# Designing a minibinder for 5-formyltetrahydrofolate cyclo-ligase

The target was 5-formyltetrahydrofolate cyclo-ligase from Sutterellaceae.

Target sequence: MDKKLLRKELLAVRQEIAATRPEAAKELARNIVGWLEANPQFSSVGLYYPIQSEPDLMEALGAWQSEKPGRMLALPVVMKGKMGYYQWTPGVEMVESGFHIMVPKEKIPVVPQVLLAPCIGFSDIGCRLGYGAGWFDRTLPTIKPAPVTVAVSYEACNATGRLEAEPHDILLQWIATERDVRPAAKL

Starting binder: NLAEEIEQVKQQLEELEEQMQELRAQLAEVEAQGGGAAAGERKIELRAELVEVELQMIELIEQLIELQMKQDAEEEEEEEEEEEEQQ

Predicted structure:
């Protein structure tokens, strides 16, 4: 399958869900918070500032962060030619980075234990269809110890059988959708 | 010239954002007017255009990040060269 055509098809699905089922992003966020509550060893989470039709997780994860001391959230930020994760807390002063992407003004580094990766599409084995620039793939190897990786998408964007992993792709360990949060299938 | 490329990409993103807003407004108007074959065909066309514009915006956002990373790297090299010249 041509990845450009698959990207268009699945983006159309995501746009329609965002427009007609606004509760789906909230269901997805609740499932992720439920998963974090069931895994209390995770106290630092890298999320993303949502762009375009990406599901917005910030309110729900902000509430999760605020409920217990020691919980940390972080957003990816490009600084000095590198992407890293920097602390975000609901209500902190934000500044624009790039085009309408907001990041914390104060840059406090965080080592995330969990990374939430927005996906246009995914497969059951954890293959991710993203936007093409490879931000996640370039940042992930720099984080020590290695974080748990979670694909974030809507279930209708499951492209199993149509999306194949390339030899150097990093497969994500978990899949989070509005249906559930589940481990990726093994090859 | 990286600064000029960055500004050009930002300008293109502003134009695409305006186009996306216009397409959403047209889609809302067609949906409010109700059915018929012509309205159905128009909705399909508008939704397809919205997908194309979002893809173009995403591609440009990623290009902007790459340009900014490249600009940061060149500034770091210039700072190192200036420090070495001052020693």
């Amino acid at each position: 399958m041509d990845k450009k055509l698959l990207r268009k098809e699945l983006l159309a699905v995501r746009q329609e869900i965002a427009a007609t089922r606004p509760e789906a992003a909230k269901e997805l966020a609740r499932n992720i918070v439920g998963w974090l509550e069931a895994n209390p060893q995770f106290s630092s989470v890298g999320l993303y500032y949502p762009i375009q039709s990406e599901p917005d997780l910030m309110e729900a994860l902000g509430a999760w962060q605020s409920e217990k001391p020691g919980r940390m959230l972080a957003l990816p930020v490009v600084m000095k030619g590198k992407m890293g994760y920097y602390q975000w807390t609901p209500g902190v002063e934000m500044v624009e980075s790039g085009f309408h992407i907001m990041v914390p003004k104060e840059k406090i580094p965080v080592v995330p234990q969990v990374l939430l990766a927005p996906c246009i599409g995914f497969s059951d084995i954890g293959c991710r269809l993203g936007y093409g620039a490879g931000w996640f793939d370039r940042t992930l190897p720099t984080i020590k110890p290695a974080p748990v990786t979670v694909a974030v998408s809507y279930e209708a964007c499951n492209a199993t059988g149509r999306l194949e992993a390339e030899p150097h792709d990093i497969l994500l360990q978990w899949i989070a959708t509005e249906r559930d949060v589940r481990p990726a299938a093994k090859l | 010239n990286l600064a000029e490329e960055i500004e050009q990409v930002k300008q293109q993103l502003e134009e695409l954002e305006e186009q996306m807003q216009e397409l959403r407004a047209q889609l809302a108007e067609v949906e409010a007017q109700g059915g018929g074959a012509a309205a159905g065909e128009r909705k399909i066309e508008l939704r397809a255009e919205l997908v194309e514009v979002e893809l173009q915006m995403i591609e440009l956002i990623e290009q902007l990040i790459e340009l900014q990373m490249k600009q940061d790297a060149e500034e770091e090299e210039e700072e190192e060269e200036e420090e070495e010249e001052q020693q």

All structures and binding outcomes here are model predictions, and experiments might show otherwise.

## Step 1: E54D+E62V+L64N

The call for E54D+E62V+L64N, all in binder helix 2, was that predicted binding stayed about flat. The shorter Asp54 lost the salt bridge to target Arg14 and the hydrogen bonds to Ser53, but bonded to Gln15 and Gln52. Val62 traded target Tyr131 and a backbone bond to Ala133 for contact with Trp135, while Asn64 only grazed the target's Gly98 loop. Gains and losses may have cancelled. The starting design remained the parent.

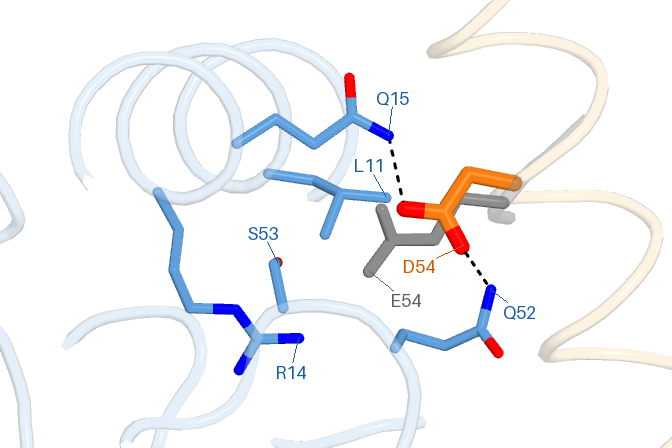
E54D beside target Leu11, Arg14, Gln15, Gln52 and Ser53, with the old side chain gray, the new one orange and target residues blue. Each close-up shows one of several predicted models, with close polar atoms joined by dashes; a bond that most other predictions lack is treated as absent in the text.

## Step 2: V51I+E62V+L64Q

The binder bearing V51I+E62V+L64Q was predicted to underperform the parent. In helix 2, Val51 had nestled against target Lys8, Leu11 and Ala12, whereas the larger Ile51 shifted to Ala12 and Gln15. Val62 again gave up the bond to target Ala133, and Gln64 gained one to the Gly98 backbone. Since E62V had been tolerated in step 1, suspicion fell on the other two replacements. None was kept.

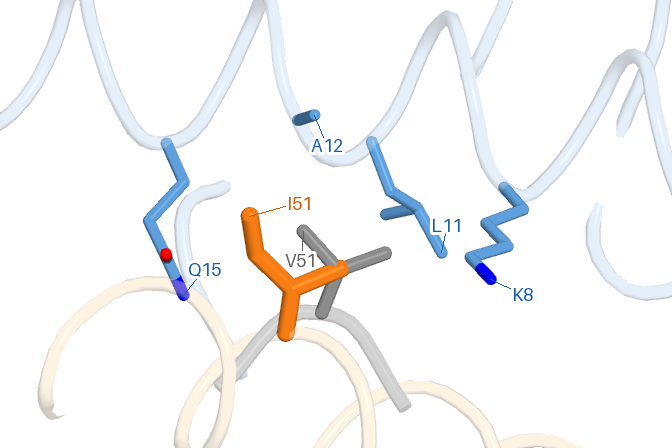
V51I beside target Lys8, Leu11, Ala12 and Gln15.

## Step 3: I61H

I61H improved predicted affinity for the target. Ile61, midway along helix 2, had only skimmed target Ile51 and Ile101. His61 settled against both and reached Phe99, so its flat ring probably filled this hydrophobic patch better than the branched side chain had. This design became the parent.

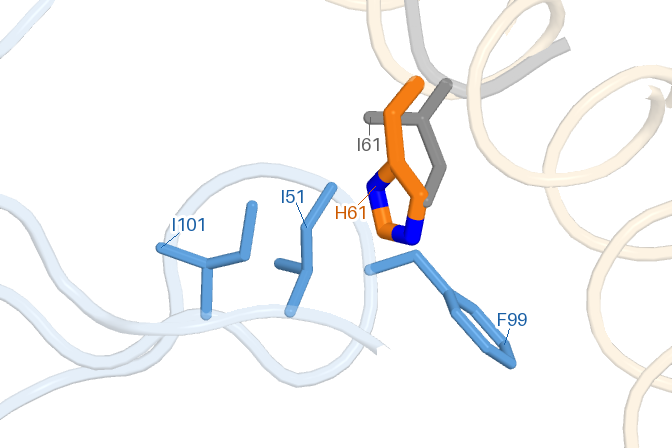
I61H beside target Ile51, Phe99 and Ile101.

## Step 4: I58L

For I58L, the computed result was tighter binding. One helical turn from His61, Ile58 had rested on target Tyr131 alone. Leu58 kept that contact and added Ile51 and Gln52. Leucine branches farther from the backbone, which likely placed the same hydrophobic bulk closer to the target, and it also suits helices better. The replacement joined I61H in the parent.

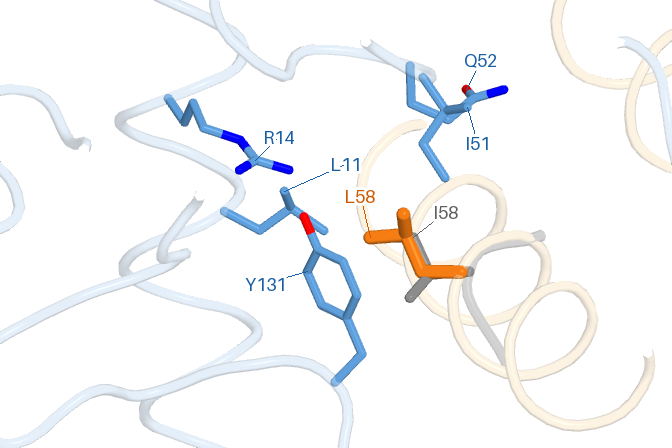
I58L beside target Leu11, Arg14, Ile51, Gln52 and Tyr131.

## Step 5: E17Y+E54H+E62Y

Following E17Y+E54H+E62Y, the modelled complex was far less stable. In helix 1, Tyr17 lay against target Phe99 and His100 but lost the hydrogen bond to His100. In helix 2, His54 lost target Arg14, Ser53 and Leu11, and Tyr62 exchanged a backbone bond to Gly134 for contacts with Gly132 and Trp135. Rings seemed poor substitutes for these bonded glutamates, although the blame could not be divided. The parent stood.

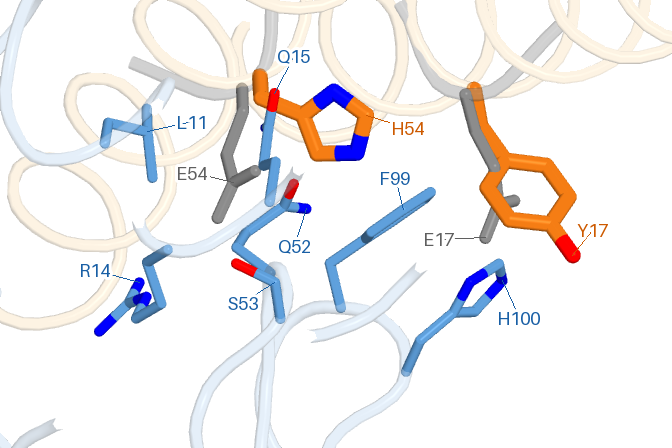
E54H and E17Y with target Leu11, Arg14, Gln15, Gln52, Ser53, Phe99 and His100.

## Step 6: M69V

The predicted affinity conferred by M69V roughly equalled the parent's. Met69, late in helix 2, had spread across target Val78, Gly81, Lys82 and Met83. Val69 held Val78 and Lys82 and picked up Trp135, suggesting that a smaller hydrophobic residue could serve about as well. Met69 was retained.

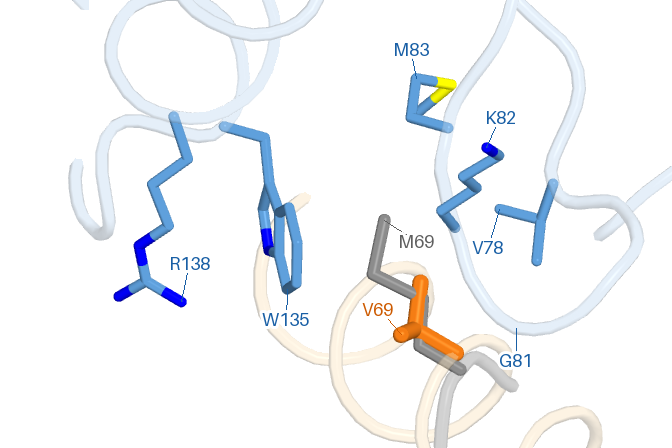
M69V beside target Val78, Gly81, Lys82, Met83, Trp135 and Arg138.

## Step 7: E17D

The call for E17D was essentially no change in predicted binding. The shorter acid in helix 1 still touched target Phe99 but no longer hydrogen-bonded to His100. That bond apparently contributed little, which made its loss an unlikely cause of the drop in step 5. The parent was unchanged.

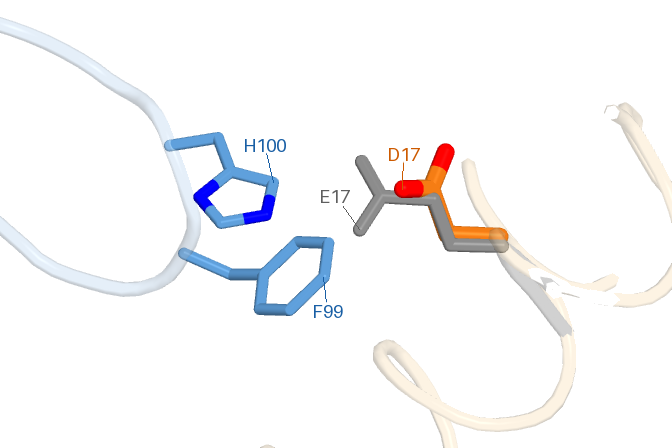
E17D beside target Phe99 and His100.

## Step 8: Q68P

The binder bearing Q68P performed much like the parent in the prediction. Gln68 had only brushed target Val78, Ser97 and Gly98. Pro68 made firmer contact with Val78, while binder Asp72 slipped off target Lys80. Proline usually strains a helix, so its tolerance within helix 2 deserved caution. It was not carried forward.

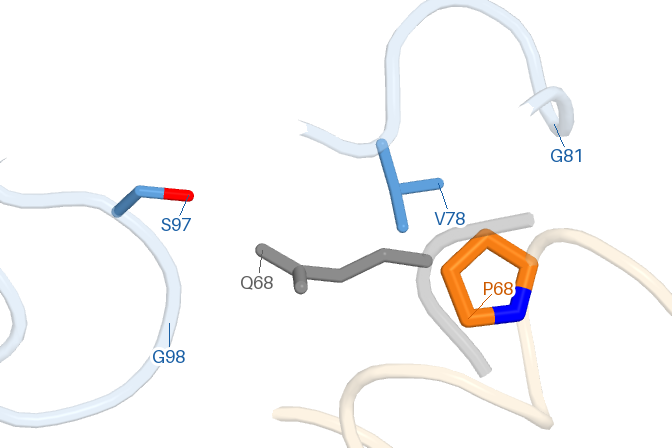
Q68P beside target Val78, Gly81, Ser97 and Gly98.

## Step 9: L13N

L13N weakened predicted affinity for the target. Leu13 in helix 1 had leaned on target Phe99, and Asn13 did too, but the surrounding contacts shifted: binder Glu14 and Glu17 left the ring as Val9, Lys10 and Leu60 met it. A small polar amide probably covered the aromatic surface less well than leucine. Leu13 stayed.

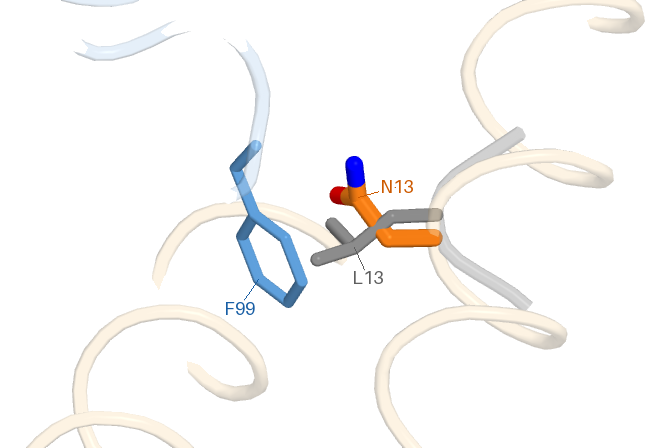
L13N beside target Phe99.

## Step 10: H61I+I65L+M69F

For H61I+I65L+M69F, the computed result was weaker binding. Returning to Ile61 surrendered target Phe99 and Ile101. Farther along helix 2, Leu65 and Phe69 each lost target Met83 while keeping their other partners. Undoing the gain from step 3 was the likeliest cause, leaving the other two replacements hard to judge. All were discarded.

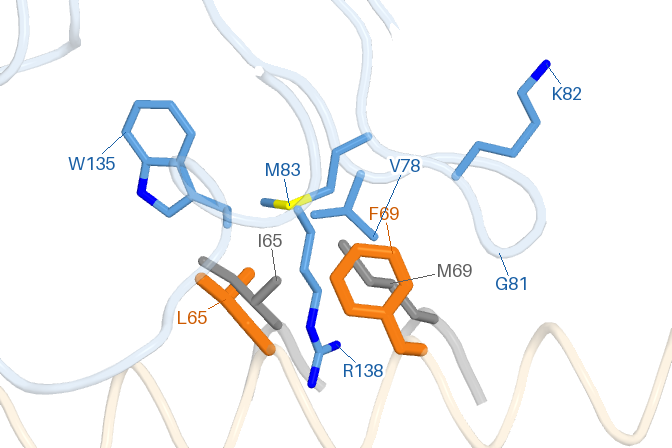
M69F and I65L with target Val78, Gly81, Lys82, Met83, Trp135 and Arg138.

## Step 11: E54Y

Following E54Y, the complex was predicted to be far less stable. Tyr54 still bonded to target Ser53 but lost the Arg14 salt bridge and the hydrogen bond to Gln15. Nearby in helix 2, Leu50 lost its backbone bond to target Gln15, and Val51 lost Leu11. Asp54 had also lacked the salt bridge in step 1 without an overall penalty, so a bulky, uncharged ring in this polar site was the more plausible problem. That reading also fitted His54 in step 5. Glu54 was kept.

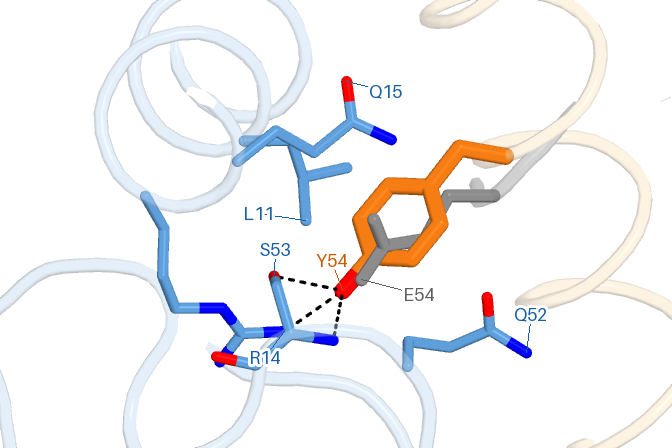
E54Y beside target Leu11, Arg14, Gln15, Gln52 and Ser53.

## Step 12: K10R+R24E+E76D

The affinity computed for K10R+R24E+E76D about matched the parent's. In helix 1, Arg10 went beyond lysine's simple contact with target Gly98, bonding to its backbone and forming a salt bridge with Glu96. Glu24 lost arginine's faint touch on target Gln52, and Asp76 in helix 2 drew closer to target Lys80. These peripheral contacts may have gained little because water competes for exposed charges. The parent stood.

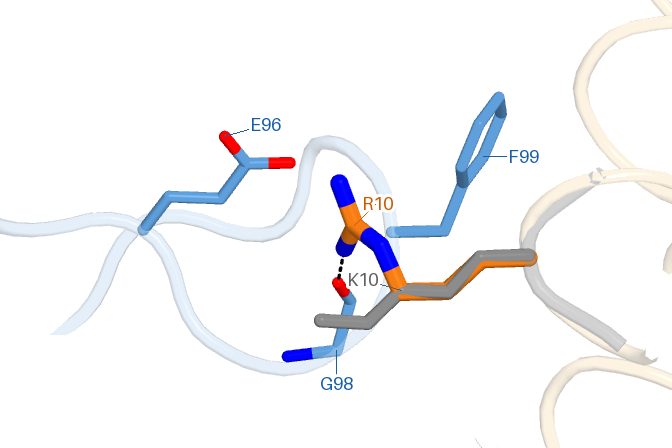
K10R beside target Glu96, Gly98 and Phe99.

## Step 13: E66D

The call for E66D was that predicted binding held about level. Asp66 in helix 2 preserved the salt bridge that glutamate had made with target Arg138. The long, flexible arginine could presumably reach either acid. Glu66 remained.

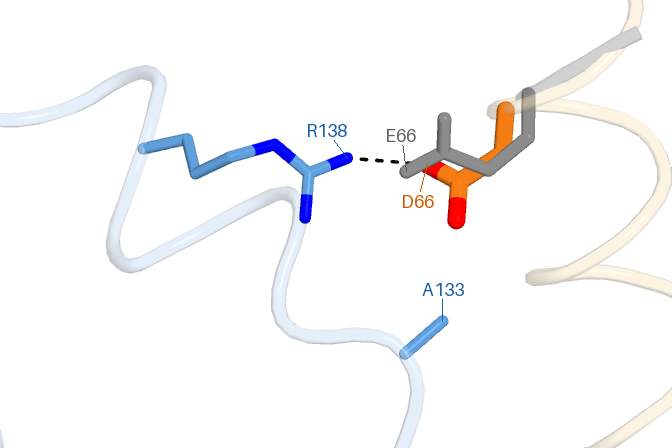
E66D beside target Ala133 and Arg138.

## Step 14: V51L+L64I+E76M

The binder bearing V51L+L64I+E76M was predicted to underperform the parent. Along helix 2, Leu51 met the same target Lys8, Leu11 and Ala12 as valine, though neighbouring binder Glu52 no longer lay against Lys8. Ile64 kept target Gly98 but lost Phe99, and Met76 leaned on target Lys80 without a complementary charge. As in step 2, position 51 had grown and Leu64 had been replaced, so their effects could not be separated. Nothing was kept.

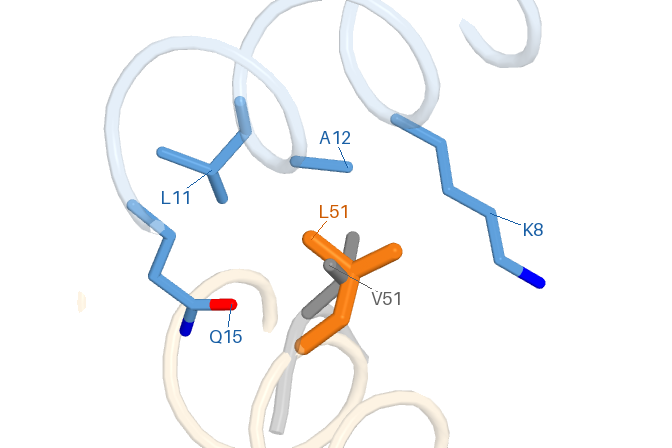
V51L beside target Lys8, Leu11, Ala12 and Gln15.

## Step 15: R47K+L50M+I65M

R47K+L50M+I65M improved predicted affinity for the target. In helix 2, Arg47 had hovered near target Gln15 and Glu16, whereas Lys47 formed a salt bridge with Glu16. Met50 preserved the backbone bond to target Gln15, and Met65 stayed on target Trp135 but left Met83. The new salt bridge was a plausible source of the gain, though no variant isolated it. All three were carried forward.

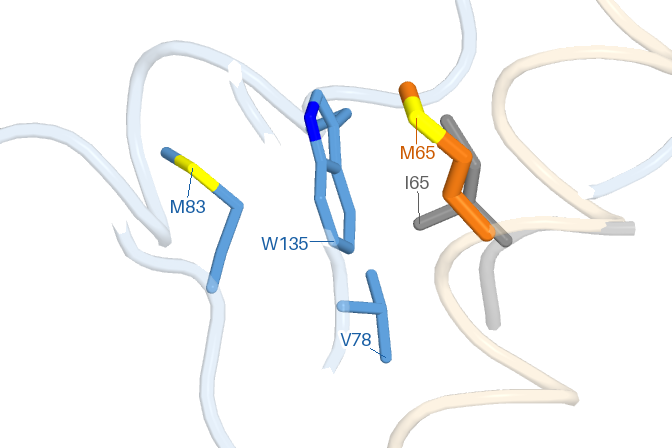
I65M beside target Val78, Met83 and Trp135.

## The resulting design

The best design carried R47K+L50M+I58L+H61 in helix 2 alongside Met65, the histidine and methionine coming from I61H and I65M. It was predicted to bind far better than the starting design, with a confidently modelled interface.

Final binder: NLAEEIEQVKQQLEELEEQMQELRAQLAEVEAQGGGAAAGERKIELKAEMVEVELQMLELHEQLMELQMKQDAEEEEEEEEEEEEQQ

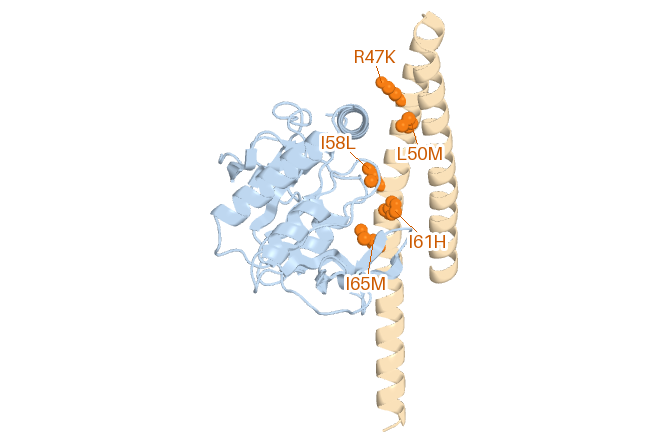
The whole final complex, with the target pale blue, the binder pale orange and side chains that differ from the start as orange spheres.

## What this target wants from a binder

The predictions favored close packing at the middle of binder helix 2. The clearest gains came from His61, against target Ile51, Phe99 and Ile101, and from Leu58, against target Ile51 and Tyr131. Isoleucine served less well at both positions. Target Phe99 also appeared to prefer a hydrophobic partner from helix 1, with Leu13 beating asparagine.

At binder position 54, the models favored an acid among target Arg14, Gln15, Gln52 and Ser53. Tyrosine there was very costly and histidine was suspect, so rings are best avoided. Val51, against target Lys8, Leu11 and Ala12, and Leu64, by target Gly98 and Phe99, were the safer choices, though that evidence came only from combined replacements. Lys47, facing target Glu16, was favored as a set with Met50 and Met65.

The edges were more forgiving. Either acid served at binder position 17 and at position 66, opposite target Arg138, and either methionine or valine served at position 69. Extra contacts alone did not guarantee better predicted binding, so the models favored refining side-chain shape at the centre while preserving the polar site around binder Glu54.